# Mutating a minibinder against the HycI peptidase

The target is HycI, an archaeal hydrogenase maturation peptidase.

Target sequence: MKILMGIGNELRGDDAIGIYVAKNFKKKGWHVIQAGQVPEDFTSEIKKLRPELLVLVDAALMGLEPGEIRIVPVEKIPTVAFSTHGMPLSFFIHYVEDFVEKVVLIGIQPEQMEFGMKISPRVMKSAQWLLSILSEERWEEINTL

Starting minibinder, 63 residues: MSKENLTPAQRRRFERDRRRLLRIAKRELRLQDRLVERGEITPERRARSEAVMRALVERLALQ

Co-folded model of the target and the binder:
């Protein structure tokens, strides 16, 4: 079985995009977690399920154009700002790798993340594209950072 | 689960898991030290990572 985990803050514009993806994803054999900004609160659930694949989706400041999507290699995670509250996603990934066969982190470059703003059109369009990619498991179409 | 209520077997498991998690945290911090040297992250971000990881190691070892 597989897990999709959305990370983000729904009150801060494009910082909501990982949660949006999680809310709109449905596929047989997948379990969906809306983690907010605290994926570390869900480690017990991941440990119990022992998924073959864990996919994380979050807004990521990667120095790219808004809406750009990348798989973020674990070694590059510390150079990128994500939605978590200071917890390094690389530490989280290294921990869950003991009971998850494969972990993939997908970053979406935000346009704006101000409090009270909605998800921007470019980032929304990219998330909708990503939803189709995830549903069809077309991993080769996502560039690596 | 509280550390005060562990059986001897549970305590041995906790200590093993804690050591493993500390090794993972140490590798992460060594990577971040190199990134600070290269100017890719700030010393403040590295210090925050350490503080958060110290707290998480204890919590995750009890799972």
């Amino acid at each position: 079985m597989k897990i999709l985990m959305g990370i983000g803050n729904e009150l801060r514009g494009d910082d909501a995009i990982g949660i949006y993806v999680a809310k709109n994803f449905k596929k047989k054999g997948w379990h969906v977690i809306q983690a907010g900004q605290v994926p570390e609160d869900f480690t017990s659930e991941i440990k119990k399920l022992r998924p073959e694949l864990l996919v994380l989706v979050d807004a990521a400041l990667m120095g790219l154009e808004p809406g750009e999507i990348r798989i973020v290699p674990v070694e590059k995670i510390p150079t990128v700002a994500f939605s978590t509250h200071g917890m390094p996603l690389s530490f989280f990934i290294h921990y869950v790798e003991d009971f998850v066969e494969k972990v993939v982190l997908i970053g979406i470059q935000p346009e704006q993340m101000e409090f009270g703003m909605k998800i921007s059109p470019r980032v929304m369009k990219s998330a909708q594209w990503l939803l189709s990619i995830l549903s069809e498991e077309r991993w080769e179409e996502i560039n690596t950072l | 689960m509280s550390k005060e209520n562990l059986t001897p077997a549970q305590r041995r498991r906790f200590e093993r898991d804690r050591r493993r998690l500390l090794r993972i945290a140490k590798r992460e911090l060594r990577l971040q030290d190199r990134l600070v040297e290269r100017g890719e992250i700030t010393p403040e971000r590295r210090a925050r990572s350490e503080a958060v990881m110290r707290a998480l190691v204890e919590r995750l070892a009890l799972q």

The site on the target is mostly helical. It includes aromatic residues (F91, H94, Y95, F99), charged residues (E40, D41, K47, D98), the P78–T79 pair and a loop from G86 to P88. All structures and binding outcomes described here come from computation, not measurement.

Each round mutates the baseline, the best design so far. At first this is the starting design, which cannot be placed reliably on the target.

## Round 1

Q: Binder residues M53 and L56 lie in helix 2, with no established contacts. What does M53→D + L56→F do?

A: Predicted affinity falls, and no reliable pose emerges. Trading a hydrophobic side chain for a charge may be costly, but its effect cannot be separated from that of the added ring.

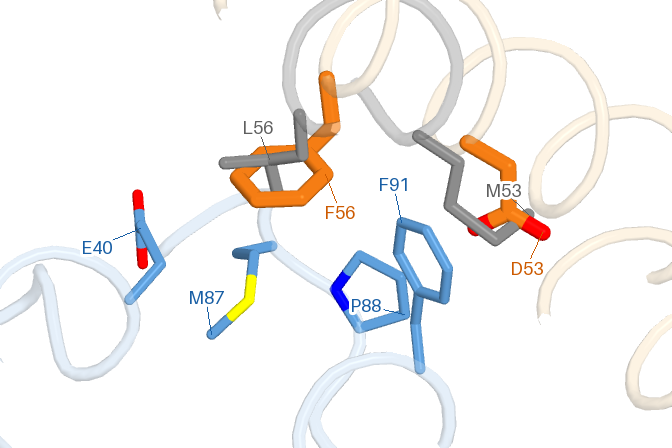
M53→D + L56→F, with old side chains in gray, new ones in orange and target residues E40, M87, P88 and F91 in blue. In every panel, a dashed line is a polar contact in that particular model; the text follows the consensus of the predictions, so the two can differ.

## Round 2

Q: R45 and V57, also in binder helix 2, have no known partners. How does R45→K + V57→N fare?

A: Predicted binding is weaker. Placement stays uncertain, so contacts offer no explanation. Lysine preserves the charge, while asparagine is more polar than valine and a poor helix former.

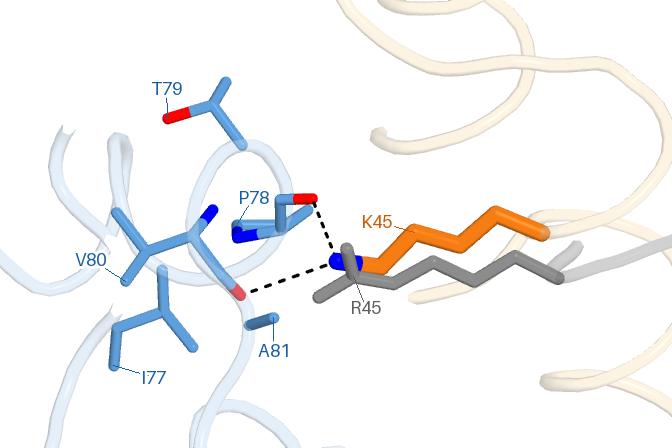
R45→K beside target residues I77 to A81.

## Round 3

Q: V57→K + L60→F puts a charge and a ring into binder helix 2, at positions whose contacts are undefined. What follows?

A: The pair lowers predicted affinity and leaves the pose unresolved. The original aliphatic side chains may help the binder's helices pack together.

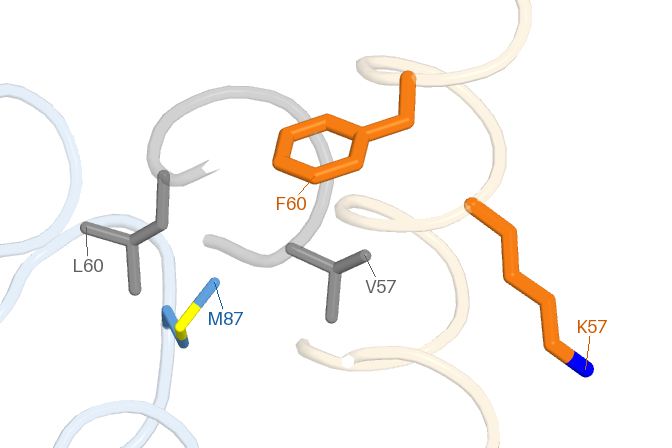
V57→K + L60→F near target M87, with the old binder overlaid on the new pose.

## Round 4

Q: What happens when binder L60, still without an assigned partner, changes alone through L60→T?

A: Predicted affinity falls, again with no dependable pose. Threonine is shorter, more polar and less suited to a helix. Together with round 3, this suggests that leucine's particular shape is useful here.

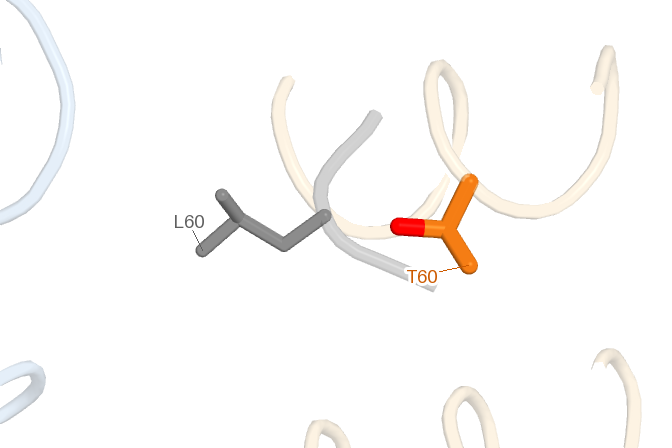
L60→T with the old binder overlaid on the new pose and no target residue near enough to draw.

## Round 5

Q: R20→Y + E40→D + I41→L alters binder helix 1 and the following loop, where no contacts can be assigned. What is the effect?

A: Predicted affinity is about the same, so the baseline stays. The pose is still uncertain. The loop mutations are conservative, but a tie between two poorly placed designs says little about any position.

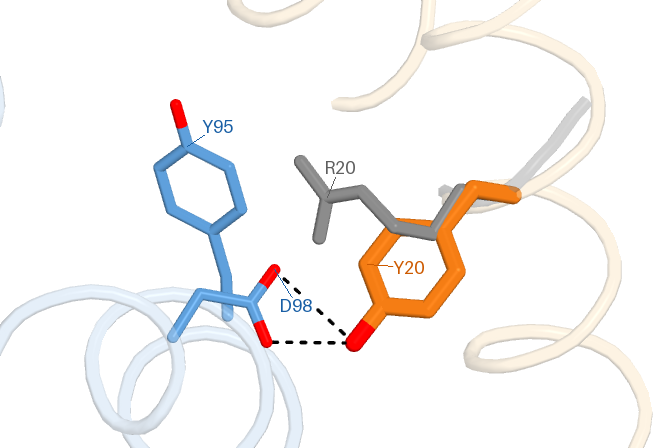
R20→Y with target residues Y95 and D98.

## Round 6

Q: L35 in binder helix 1 has no defined target contact. How does L35→R compare with the baseline?

A: It gives weaker predicted binding. No trustworthy pose shows why, though a long, charged side chain may disrupt packing that leucine supports.

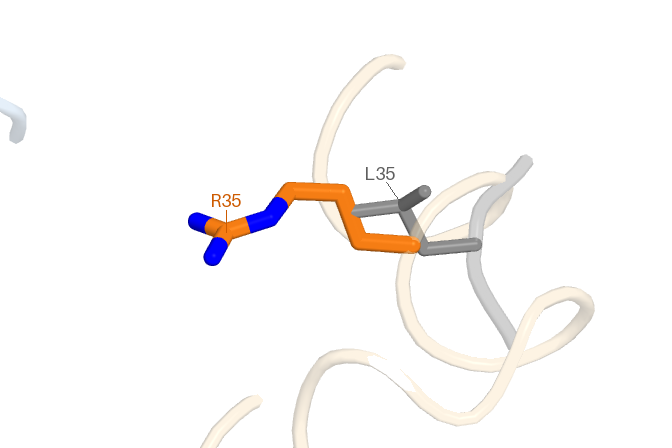
L35→R with the old binder superposed on the new pose and no target residue within drawing range.

## Round 7

Q: R27→K + R45→Q + R59→K replaces one arginine in binder helix 1 and two in helix 2, none with known partners. What results?

A: Predicted affinity rises sharply, and this becomes the baseline. The binder now has a definite pose, in which K59 forms a salt bridge with target D41. Neither K27 nor Q45 holds a consistent target contact.

Pairing lysine with an acidic residue plausibly helps. However, arginine is also positive and the mutations arrive together, so none can take sole credit.

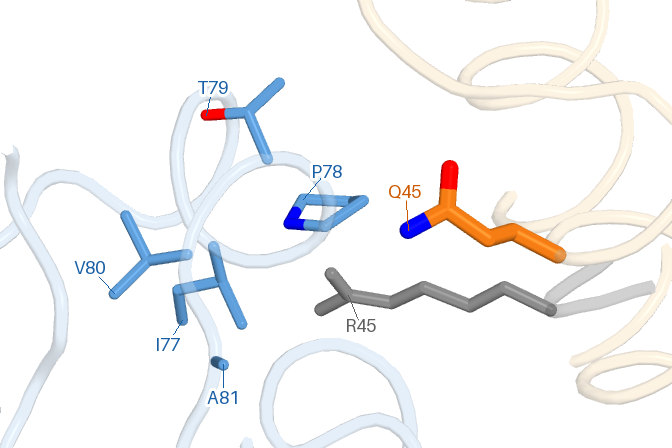
R45→Q alongside target residues I77 to A81.

## Round 8

Q: Binder L31, in helix 1, rests against target P78. What does L31→F do?

A: Predicted binding is far weaker, and the binder loses its defined placement. Both side chains are hydrophobic, so shape is the likely problem: a rigid ring may not fit where leucine meets the proline.

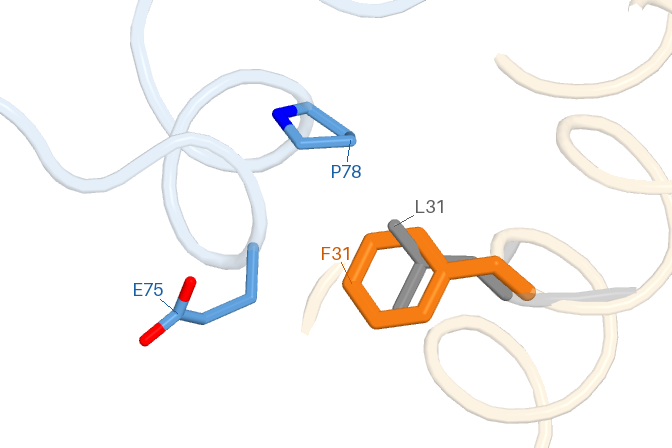
L31→F with target residues E75 and P78.

## Round 9

Q: M53 in binder helix 2 lies against target P88 and F91. How does M53→F fare?

A: Predicted affinity falls steeply, leaving no reliable pose. Flexible methionine can probably adapt to these target rings in a way that phenylalanine cannot. Round 1, which included aspartate here, is also consistent with a need for a pliable, nonpolar side chain.

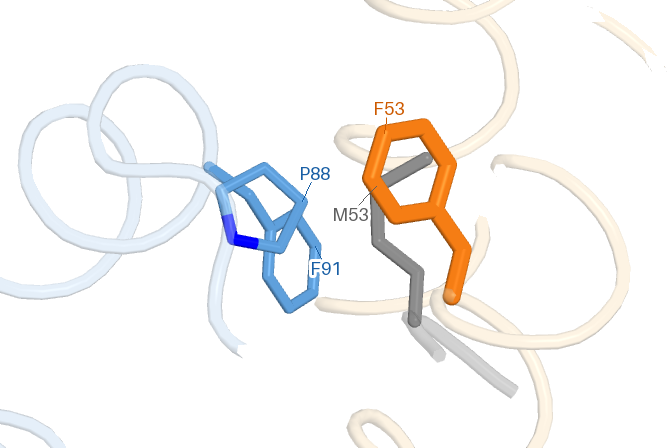
M53→F next to target residues P88 and F91.

## Round 10

Q: In binder helix 1, L21 contacts target F91 and Y95, and E28 hydrogen-bonds to target S90. In helix 2, K59 pairs with target D41. What comes of L21→Q + E28→T + K59→R?

A: The result is much weaker predicted binding and an uncertain pose. Glutamine brings polarity to an aromatic patch, threonine may be too short to reach target S90, and arginine may alter the salt bridge geometry. Any of these could contribute.

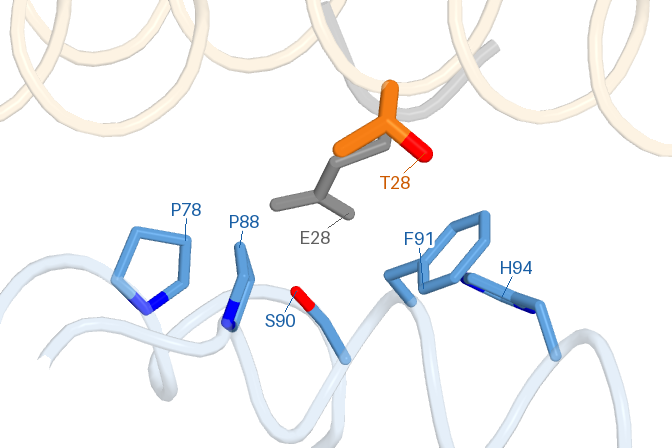
E28→T overlaid on the earlier design's pose, with target P78, P88, S90, F91 and H94.

## Round 11

Q: Binder Q32, in helix 1, grazes target P88, while the binder's loop residue E40 just reaches target T79. What does Q32→I + E40→S do?

A: Predicted affinity falls a long way, and the pose is no longer dependable. Such light contacts do not explain the loss. Branched isoleucine might disturb the helix, or serine might change the loop's behavior.

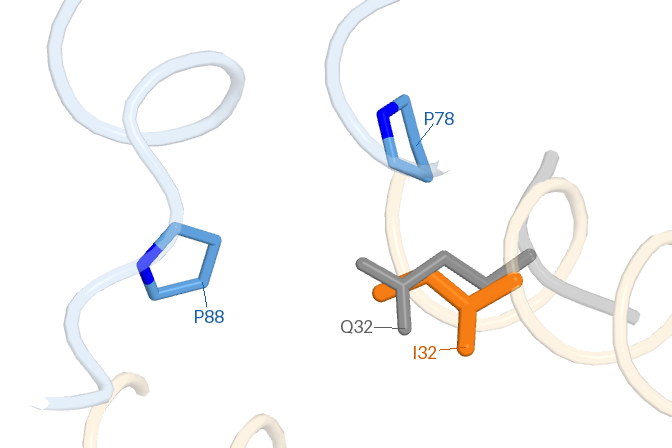
Q32→I near target residues P78 and P88.

## Round 12

Q: L22 in binder helix 1 has no lasting target contact, while V52 in helix 2 sits against target G86 and M87. What is the effect of L22→K + V52→I?

A: Predicted binding is stronger, and both mutations join the baseline. I52 meets the same loop residues, and K22 still has no regular partner. The longer isoleucine may fill space beside the target's glycine, while lysine may suit a position facing solvent. Their contributions are not separated.

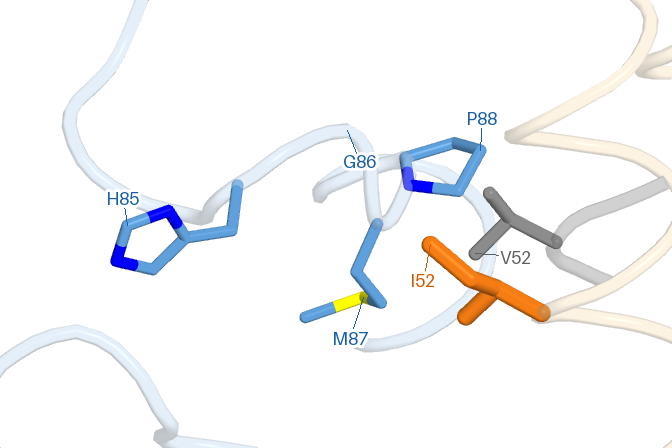
V52→I with target residues H85, G86, M87 and P88.

## Round 13

Q: Binder L21 now contacts target Y95, binder E40 brushes target T79, and binder K59 pairs with target D41. How does L21→R + E40→K + K59→R turn out?

A: There is a large fall in predicted affinity, with no clear placement. As in round 10, L21 turns polar while position 59 returns to arginine, so both are suspects. Reversing the charge of the loop residue is another possible cause.

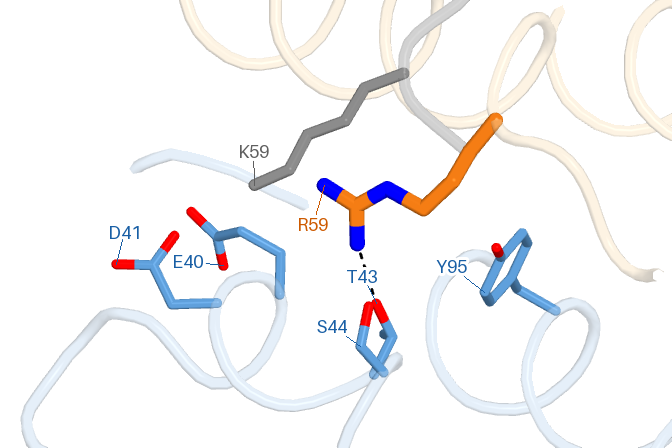
K59→R with target residues E40, D41, T43, S44 and Y95.

## Round 14

Q: I24 in binder helix 1 lies against target F91 and H94, and binder E40 skims target T79. What follows from I24→M + E40→P?

A: Binding is predicted to be far weaker, and the pose becomes unreliable. The longer methionine could crowd the target's rings, or proline could force the binder's loop into an unsuitable shape.

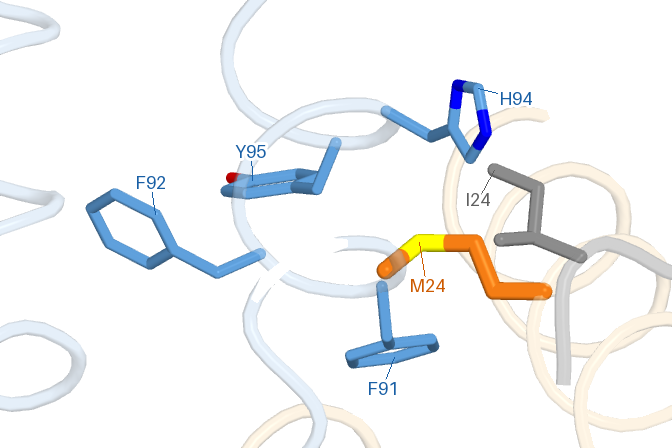
I24→M superposed on the earlier design's pose, with target F91, F92, H94 and Y95.

## Round 15

Q: In binder helix 1, R20 forms a salt bridge with target D98, while E28 touches target P88 and hydrogen-bonds to S90. What does R20→D + E28→P do?

A: Predicted affinity falls sharply, and no settled pose remains. Aspartate would probably repel target D98. Proline cannot make glutamate's side-chain hydrogen bond and tends to break helices, so either mutation could be responsible.

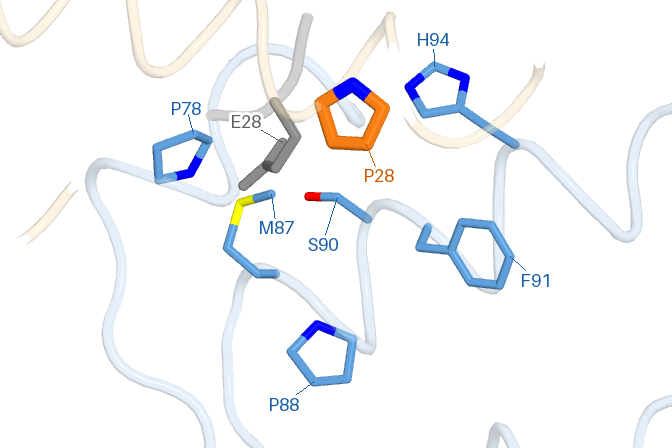
E28→P with target residues P78, M87, P88, S90, F91 and H94.

## Round 16

Q: Binder I24 sits in helix 1 against target F91 and H94. What happens with I24→A?

A: Predicted binding is much stronger, making this the new baseline. A24 keeps both contacts and also reaches target Y95. Binder D17 gains a salt bridge with target K47, and binder R20 now lies against target Y95 and F99. In helix 2, M53 loses contact with target P88, and L56 with target E40 and F91.

This mutation comes alone, so the gain belongs to it. Small, helix-friendly alanine probably lets helix 1 settle closer to the aromatic patch, outweighing the packing that helix 2 gives up.

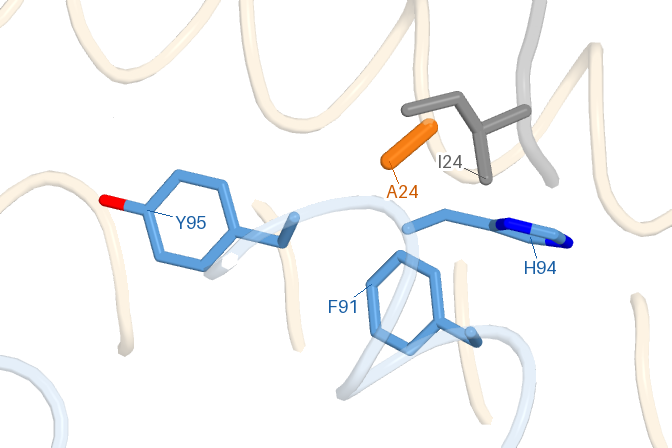
I24→A with target residues F91, H94 and Y95.

## The resulting design

The round 16 design is the best overall, with a confidently modelled interface and far stronger predicted binding than the start. It carries L22→K + I24→A + R27→K + R45→Q + V52→I + R59→K.

Final sequence: MSKENLTPAQRRRFERDRRRLKRAAKKELRLQDRLVERGEITPEQRARSEAIMRALVEKLALQ

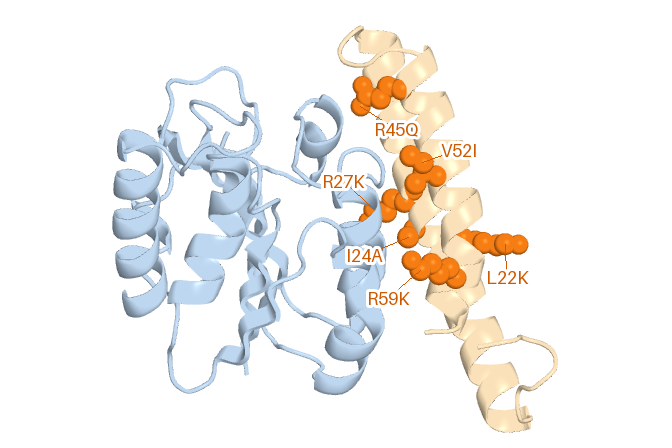
The whole final complex, with the target in pale blue, the binder in pale orange and side chains that differ from the start as orange spheres.

## What this target wants from a binder

At the target's aromatic patch, the predictions favor a small residue at binder position 24, against F91, H94 and Y95, flanked by the binder's nonpolar L21 and A25. Polar binder residues surround this core. D17, R20 and K59 complement the charges of target K47, D98 and D41, respectively, and binder E28 hydrogen-bonds to target S90, H94 and the backbone of F91.

Elsewhere they favor nonaromatic, hydrophobic side chains. Binder L31, L35 and I41 cover target P78, whose backbone also hydrogen-bonds to binder Q45. In helix 2, I52 and L56 meet target M87, M53 meets target F91, and L60 meets target E40.

Single mutations argue against phenylalanine at binder positions 31 and 53 and, in the starting design, against arginine at 35 and threonine at 60. Combined mutations give less certain warnings against making binder L21 polar, reversing the charge of R20 or replacing E28. Overall, the predictions favor close fit and matched charges over bulk.